Designing an antibody against Dtox_1088

How can a binder cover greasy side chains without stranding the charges and backbone groups between them? That is the chemical problem posed by this site on the bacterial UPF0235 protein Dtox_1088, where strands and loops mix all three. Every structure and every change in binding here is predicted, not measured.

The target: MLDIRSVQNGVVFKVRVQPRASKDQVAGLWEDAVKIRLTAPPVEGEANRALCDFLAKHLGVTRAQVDLVTGQTGRNKLVRVSGITAESVLQRLGLYKN

The starting antibody Fv: VH: QVQLVQSGAEVKKPGSSVKVSCKASGGSISTRELSWVRQAPGQGLEWMGWIFPIYGLINYAQKFQGRVIITADESSNTAYMELNSLKSEDTAVYYCAKGPARRTGGFYSLLPDPFDIWGQGTMVTVSS VL: DIVLTQTPLSLPVSLGDQASISCRSSQSLQFYYGIDYLHWYLQKPGQSPKLLIYKASNRASGVPDRFSGSGSGTDFTLKISRVEAEDLGVYFCSQTTIDPPYTFGAGTKLELK

This is the structural model for those sequences.
């Protein structure tokens, strides 16, 4: 299950980044993280920016609503998204099931 | 074993503030969420908010938003709950409570846990 | 906010009786498949609450096997197969779904007849 939590005015959840992919995409659940494939190279500033851009677009929020809580230097990251519910994140990432 | 020891009972006047401390021993306060829960005399339990110090995450119950400040000092392994603009209705025993730390993939888990570790409680009496 | 309704609010018993306490939630507590974020606590007079059952049916460490939890979704039950004097006190159900606020039932006082 996704490691996810509602916080004041938003949601925090765990992401696993796969860089140098053929396209940007949600690749499902990997252990307790959502796997995100990115075309960006594994240069941390570029991958981190590409991740936040992808999530903002995919979740229908602005870039200002997306930030990294931790994991700036690795493939495993904690991401915060303001102004959205945990249920909406799960639905839009395709992880919500009965 | 992790233990939570709280500061002593306080008597306060309406309009003042109280700051209750909660010191952990046998484990770090920073690696799991810690909640504050209160219980008015003869009443049930009411959740006030939580802090997850290592990630800088905080969440307050809407009822207390703007009056409660929850903080942690990792160097002293102590959490604090400050309640401002006290009213007689704030007379209660205040508890800190937490679950155990869990790690996966280099991170502490975000998923909620029940409270298996409670402080002894701090009676705060608000009277004129 | 999720409302937890406990019944009964007072449960008089004799030692050795079986006791049963109900908790009903205003909405499902299953956020992830097969996991109900419903917990049970016992609070004895003058003490902090103590965790008995977590995630509907799991006994906490050191809790005797005469305590059992069951149910899913919105309806949950705590059972005590043989009440002992040390079991007297107030029982609370509680939910910790990923969406605050966390809420508690009003409590059930288990007391001698």
């Amino acid at each position: 299950m996704l490691d996810i939590r509602s916080v004041q005015n938003g949601v925090v959840f765990k992401v696993r980044v796969q860089p140098r992919a053929s396209k940007d995409q949600v690749a499902g659940l990997w252990e307790d993280a959502v796997k995100i494939r990115l075309t960006a190279p594994p240069v941390e500033g570029e991958a981190n920016r590409a991740l936040c851009d992808f999530l903002a677009k995919h979740l229908g929020v602005t870039r200002a609503q997306v930030d990294l809580v931790t994991g700036q230097t690795g493939r495993n990251k904690l991401v915060r998204v303001s102004g959205i519910t945990a249920e909406s994140v799960l639905q839009r990432l395709g992880l919500y099931k009965n | 074993q992790v233990q939570l020891v709280q500061s002593g009972a306080e008597v306060k006047k309406p309009g003042s503030s109280v700051k209750v401390s909660c010191k952990a021993s046998g484990g770090s306060i920073s690696t799991r969420e810690l909640s504050w829960v209160r219980q008015a005399p003869g009443q049930g339990l009411e959740w006030m908010g939580w802090i997850f110090p290592i990630y800088g995450l905080i969440n307050y119950a809407q009822k207390f938003q703007g009056r409660v400040i929850i903080t942690a000092d990792e160097s002293s392994n102590t959490a604090y709950m400050e309640l401002n603009s006290l009213k007689s209705e704030d007379t209660a025993v205040y508890y800190c409570a937490k679950g155990p730390a869990r790690r996966t993939g280099g991170f502490y888990s975000l998923l909620p846990d029940p409270f298996d570790i409670w402080g002894q409680g701090t009676m705060v009496t608000v009277s004129s | 906010d999720i409302v937890l309704t406990q019944t009964p609010l007072s449960l008089p018993v004799s030692l050795g009786d079986q006791a049963s306490i109900s908790c009903r939630s205003s909405q499902s507590l299953q956020f992830y498949y097969g996991i109900d974020y419903l917990h049970w606590y016992l609070q004895k007079p003058g003490q902090s609450p103590k965790l008995l059952i977590y995630k509907a049916s799991n006994r906490a460490s050191g809790v005797p096997d005469r305590f059992s939890g069951s149910g899913s979704g919105t309806d949950f039950t705590l059972k005590i197969s043989r009440v002992e004097a040390e079991d007297l006190g107030v029982y609370f159900c509680s939910q910790t779904t990923i969406d605050p606020p966390y809420t508690f039932g009003a409590g059930t006082k288990l007391e001698l007849k």

Binder residues are marked HC (heavy chain) or LC (light chain), and all others belong to the target. Numbering runs sequentially along each chain. Each candidate is made from, and compared with, the best design so far.

1. Problem: Rate HC S109->N, HC L110->M, HC L111->I and LC I98->N: predicted to help, hurt or be neutral? Solution: They hurt, so the start stays. In CDR-H3, HC N109 trades a hydrogen bond to D3 for one to K14. HC M110 leaves I4 for R5, F13 and L78, while HC I111 keeps the old contacts. LC N98 gives up packing on A86, and HC F107 slips off L78. Lost nonpolar packing may outweigh the gains, but no mutation is isolated.

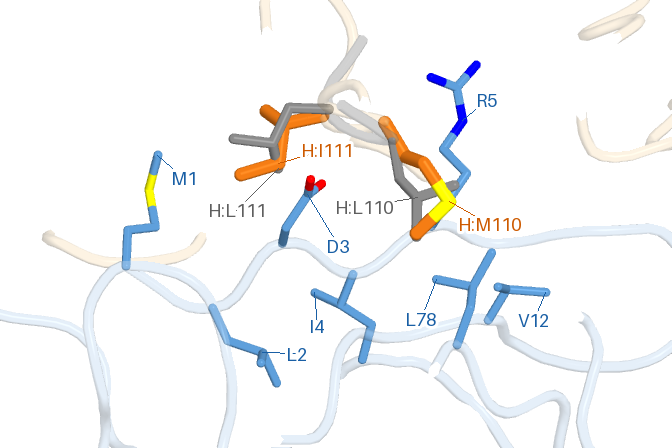
HC L110->M and HC L111->I near M1, D3, R5 and V12, with old side chains gray, new ones orange and target residues blue. Only one of the repeated predictions is pictured each time, with dashes for its possible hydrogen bonds; the text counts only contacts that most of the models share.

2. Problem: Does the variant with HC Y55->N, HC N59->F, HC G105->I and LC Y102->W lose predicted affinity? Solution: Yes, a great deal, and it is dropped. No reliable pose emerges. Previously HC Y55 covered V69, T70 and L78, HC N59 lay against V7, and LC Y102 hydrogen-bonded to R5. Shrinking the first while enlarging the other three positions may spoil the fit.

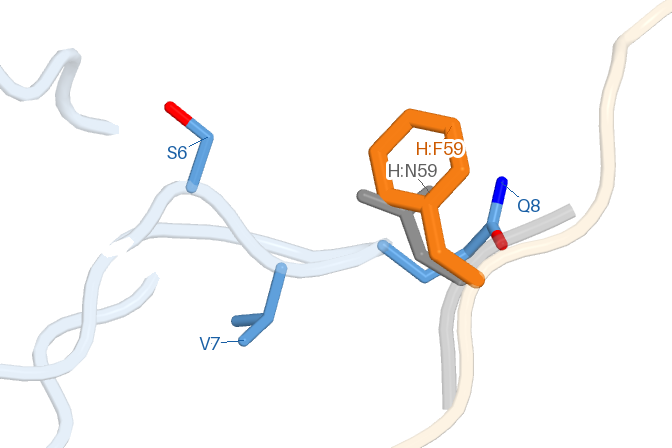
HC N59->F beside S6, V7 and Q8.

3. Problem: Does HC S109->V help or hurt predicted binding? Solution: It helps and is carried forward. Serine hydrogen-bonded to D3, whereas valine only grazes D3 and K14, so the contacts do not explain the gain. Perhaps the branched side chain steadies CDR-H3.

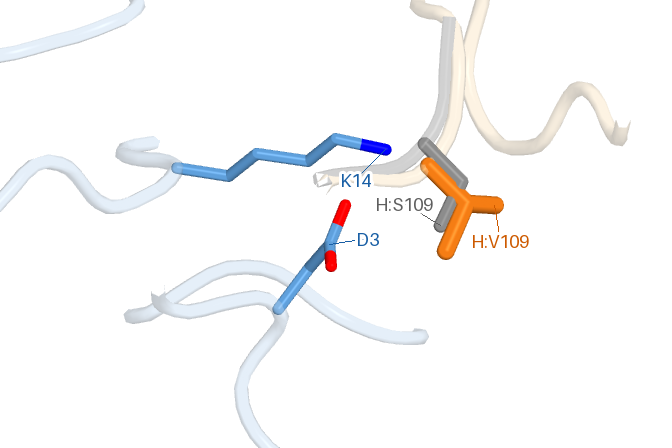
HC S109->V with D3 and K14.

4. Problem: How would you rate HC I54->L, HC G106->E and HC D113->V for predicted binding? Solution: They help, and all are kept. Where glycine made no lasting contact, HC E106 packs against N76 and hydrogen-bonds to it, a natural pairing of carboxylate and amide. HC T104 also rearranges, gaining a hydrogen bond to D32. The other two positions stay clear of the target, so the glutamate is a plausible but unproven source of the gain.

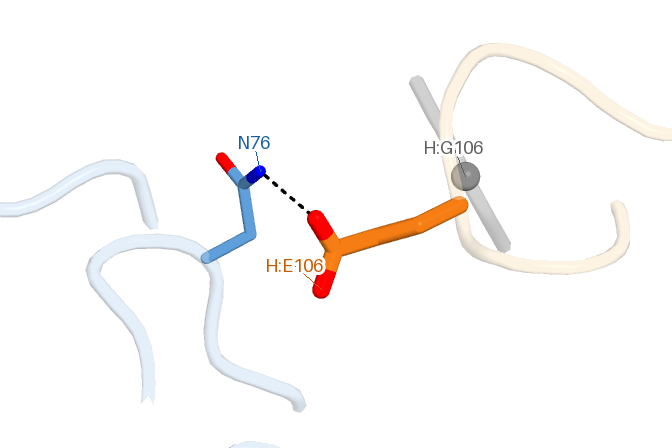
HC G106->E next to N76.

5. Problem: Is predicted affinity lost with HC W50->G, HC Y55->W, HC P112->K and LC Y33->M? Solution: Yes, severely, and the candidate is discarded without a dependable pose. HC W50 packed against R5 and V7, and HC P112 against R5. Glycine likely leaves a hole, while lysine may bring a positive charge beside that arginine. The rings that met T70, L78 and M1 change too, so blame is uncertain.

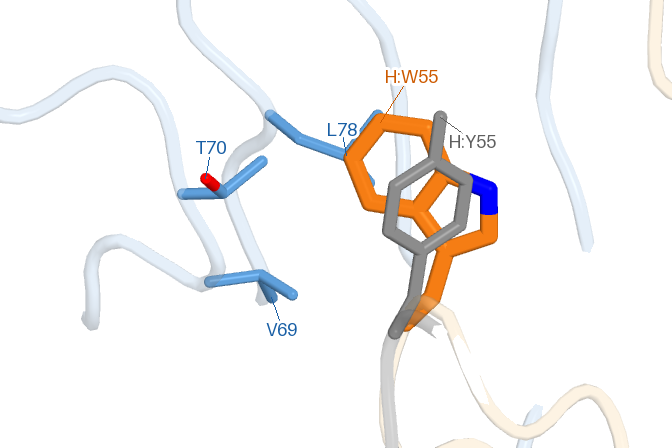
HC Y55->W laid onto the earlier pose, with V69, T70 and L78.

6. Problem: Do HC Y55->F, HC N59->D, HC V109->L and LC Y32->Q help or hurt in the model? Solution: They hurt greatly and are not kept. HC F55 holds L78 but loses T70. HC D59 abandons V7 and the S6 backbone for Q8, and nearby backbone hydrogen bonds to Q8 vanish. LC Q32 swaps I4 for L2, and HC L109 settles against D3. The weakened grip along S6 to Q8 is one likely cost.

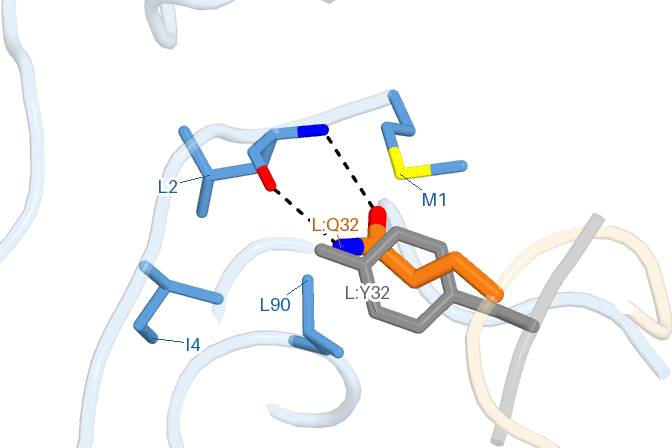
LC Y32->Q among M1, L2, I4 and L90.

7. Problem: Rate LC Y33->F, LC Y37->R, LC P100->K and LC Y102->L: is the predicted effect helpful, harmful or neutral? Solution: Helpful, and all four go forward. LC F33 still rests on M1, and LC R37 still only brushes it. LC K100 and LC L102 make no stable contact, so a hydrogen bond to R5 disappears. HC N59 loses its bond to S6, and LC D99 approaches the like-charged E87. These contacts leave the improvement unexplained.

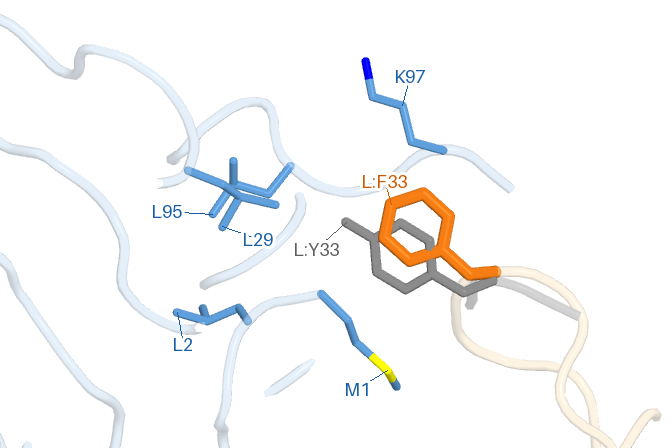
LC Y33->F near M1, L2, L95 and K97.

8. Problem: Does the variant with HC L57->E, LC F31->I and LC Y32->K lose computed affinity? Solution: Yes, heavily; it has no credible pose and is set aside. HC L57 sat on V7 and V12, and LC Y32 on M1, L2 and L90, while LC F31 merely skimmed Y96. Placing charges against two nonpolar patches probably costs hydration without supplying a partner.

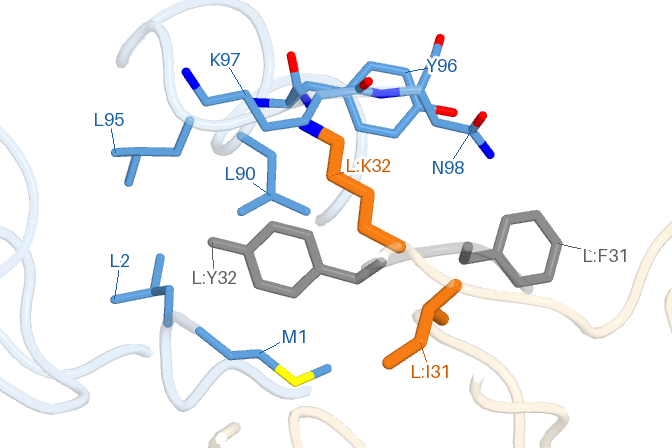
LC Y32->K and LC F31->I laid onto the earlier pose, with M1, L2, L90 and Y96.

9. Problem: Are HC Y55->P, HC L111->W and LC R37->K predicted to help or hurt? Solution: They hurt badly, and none is kept. HC P55 retains V69 and L78 but loses T70. HC W111 keeps M1 and D3 and adds a hydrogen bond to the L2 backbone, while LC K37 drifts from M1. Proline may distort CDR-H2, or tryptophan may crowd its site; the contacts cannot decide.

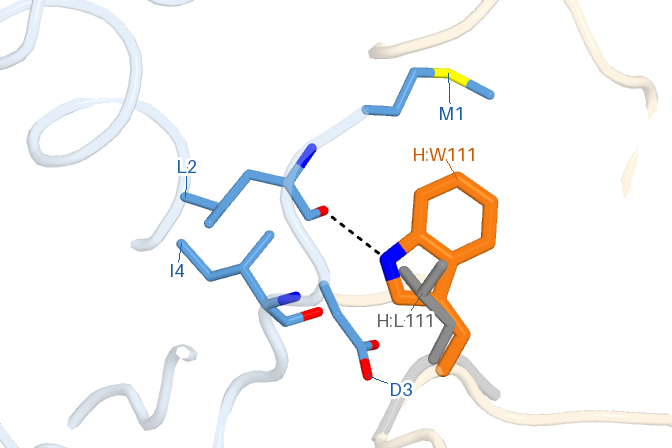
HC L111->W against M1, L2, D3 and I4.

10. Problem: What rating do you expect the model to give HC L57->P, HC F107->A and LC D99->E? Solution: Strongly harmful, with no trustworthy pose, so they are dropped. HC F107 spanned K14, T70, N76 and K77, a surface alanine is probably too small to cover. Proline also replaces the leucine on V7 and V12, while the LC mutation retains the negative charge that lay near E87.

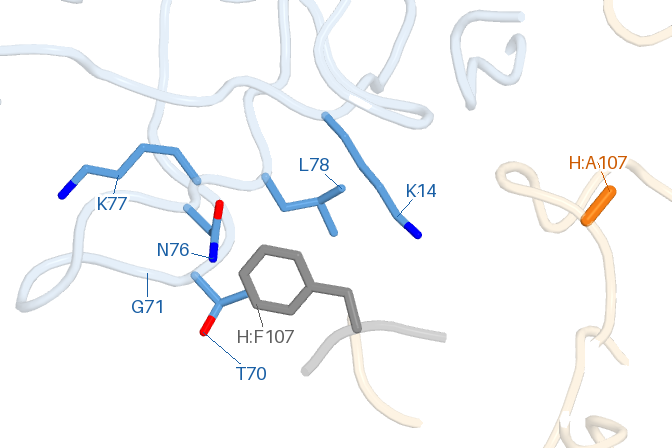
HC F107->A laid onto the earlier pose, with K14, T70, N76 and K77.

11. Problem: Does the HC F107->L variant lose predicted affinity? Solution: No, it is roughly preserved, and the best design so far stands. Leucine keeps K14, N76 and K77 and exchanges T70 for L78. A sizeable nonpolar group seems able to lie along the lysines' carbon chains without being aromatic.

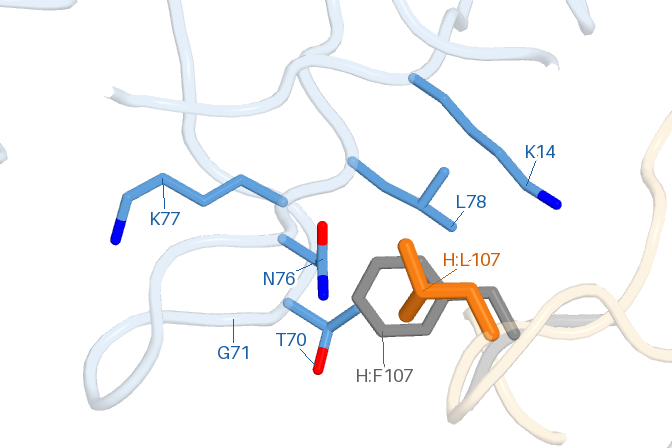
HC F107->L among K14, N76, K77 and L78.

12. Problem: Do HC P53->A, HC V109->S, LC F33->Y and LC D99->E help or hurt computed binding? Solution: Neither, so they are not adopted. HC S109 regains its bond to D3, and LC Y33 leaves M1 to graze K97. LC E99 packs on A86 and hydrogen-bonds to the E87 backbone, while HC A53, like the proline, stays off the target. Since valine helped earlier, gains and losses may cancel here.

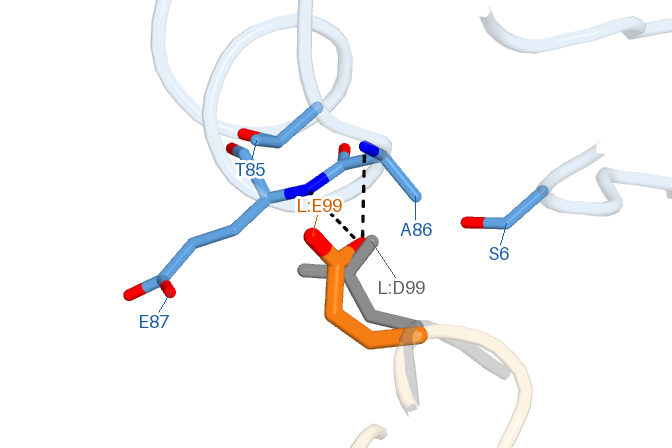
LC D99->E near S6, A86 and E87.

13. Problem: Rate LC F33->V: predicted to help, hurt or be neutral? Solution: About neutral, and phenylalanine stays. Valine still packs against M1, and LC F31 picks up L90. A small nonpolar side chain appears sufficient at this spot.

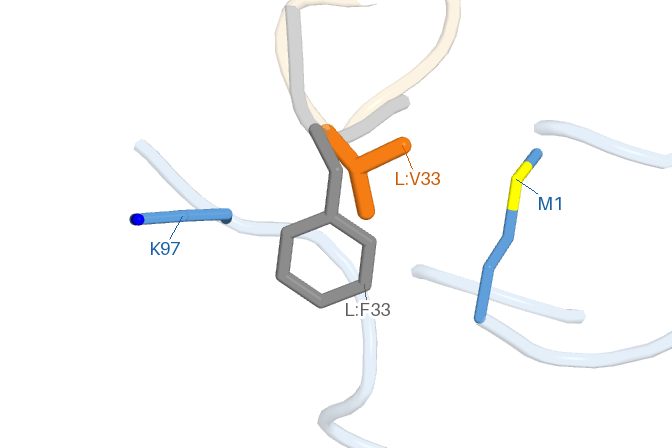
LC F33->V with M1 and K97.

14. Problem: Does modelled affinity fall with HC T104->L, HC E106->F and HC F107->I? Solution: Yes, sharply; no convincing pose forms, and the candidate is dropped. The new side chains cannot supply the hydrogen bonds that HC T104 made to D32 and HC E106 to N76. That is a plausible cause, though branched isoleucine may also fit the phenylalanine's site less well than leucine does.

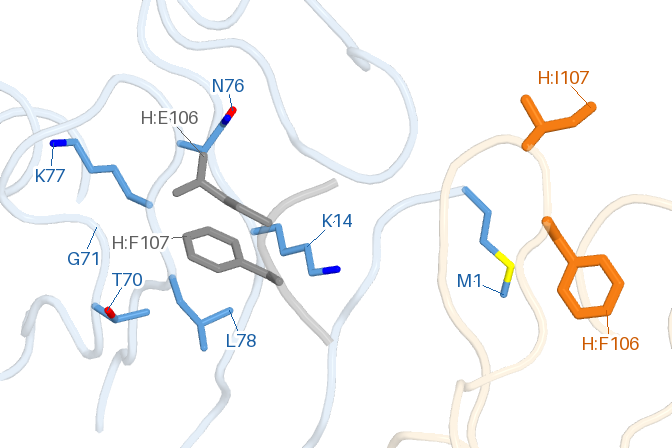
HC F107->I and HC E106->F laid onto the earlier pose, with K14, T70, N76 and K77.

15. Problem: Does HC F107->G help or hurt predicted binding? Solution: It hurts greatly and is rejected. Packing against K14, T70, N76 and K77 disappears, and HC E106 lets go of N76 too. This single mutation suggests that the side chain both covers the target and positions its stretch of CDR-H3.

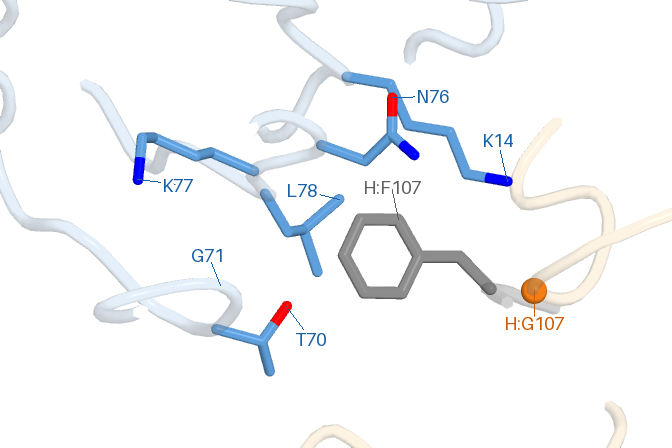
HC F107->G facing K14, T70, N76 and K77.

16. Problem: How do HC G56->H, HC N59->R, HC Y108->D and HC L110->Y rate in the prediction? Solution: Very harmful, with no reliable pose, so they are left behind. HC L110 nestled against D3, V12, F13 and L78, where tyrosine may be too large. Charges replace the asparagine on V7 and the tyrosine whose backbone bonded to K14, and histidine adds bulk near R80. Any of these could contribute.

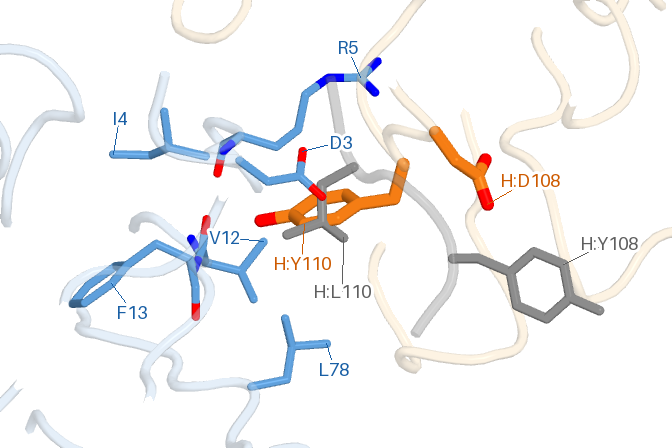
HC L110->Y and HC Y108->D laid onto the earlier pose, with D3, V12, F13 and L78.

The overall best is candidate 7, which accumulates the mutations of candidates 3, 4 and 7. It is predicted to bind far better than the start, with a confidently modelled interface.

Its sequence: VH: QVQLVQSGAEVKKPGSSVKVSCKASGGSISTRELSWVRQAPGQGLEWMGWIFPLYGLINYAQKFQGRVIITADESSNTAYMELNSLKSEDTAVYYCAKGPARRTGEFYVLLPVPFDIWGQGTMVTVSS VL: DIVLTQTPLSLPVSLGDQASISCRSSQSLQFYFGIDRLHWYLQKPGQSPKLLIYKASNRASGVPDRFSGSGSGTDFTLKISRVEAEDLGVYFCSQTTIDKPLTFGAGTKLELK

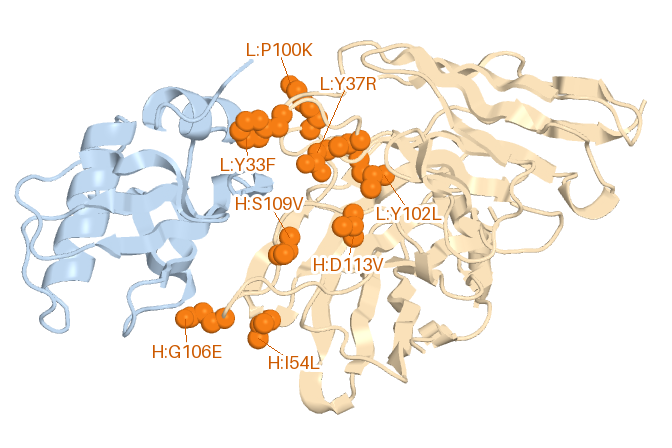
The final complex, with the target pale blue, the binder pale orange and side chains that differ from the start as orange spheres.

What does this target want? The predictions favor a sizeable nonpolar side chain at HC 107, phenylalanine or leucine, across K14, N76 and K77. They favor valine over serine at HC 109, and accept phenylalanine or valine at LC 33 against M1.

The remaining preferences rest on grouped mutations and modelled contacts. Aromatics at HC 50, HC 55 and LC 32, with leucines at HC 57, HC 110 and HC 111, cover M1, V7, V12, L78 and L90. Polar side chains suit HC 104 and HC 106, which meet D32 and N76, and HC E33 pairs with R5. Backbone hydrogen bonds to D3, R5, S6, Q8 and K14 complete the interface. The predictions argue against stripping large packing side chains, putting charges on nonpolar patches or introducing prolines at CDR-H2 contacts, and an extra hydrogen bond does not by itself mean a better design.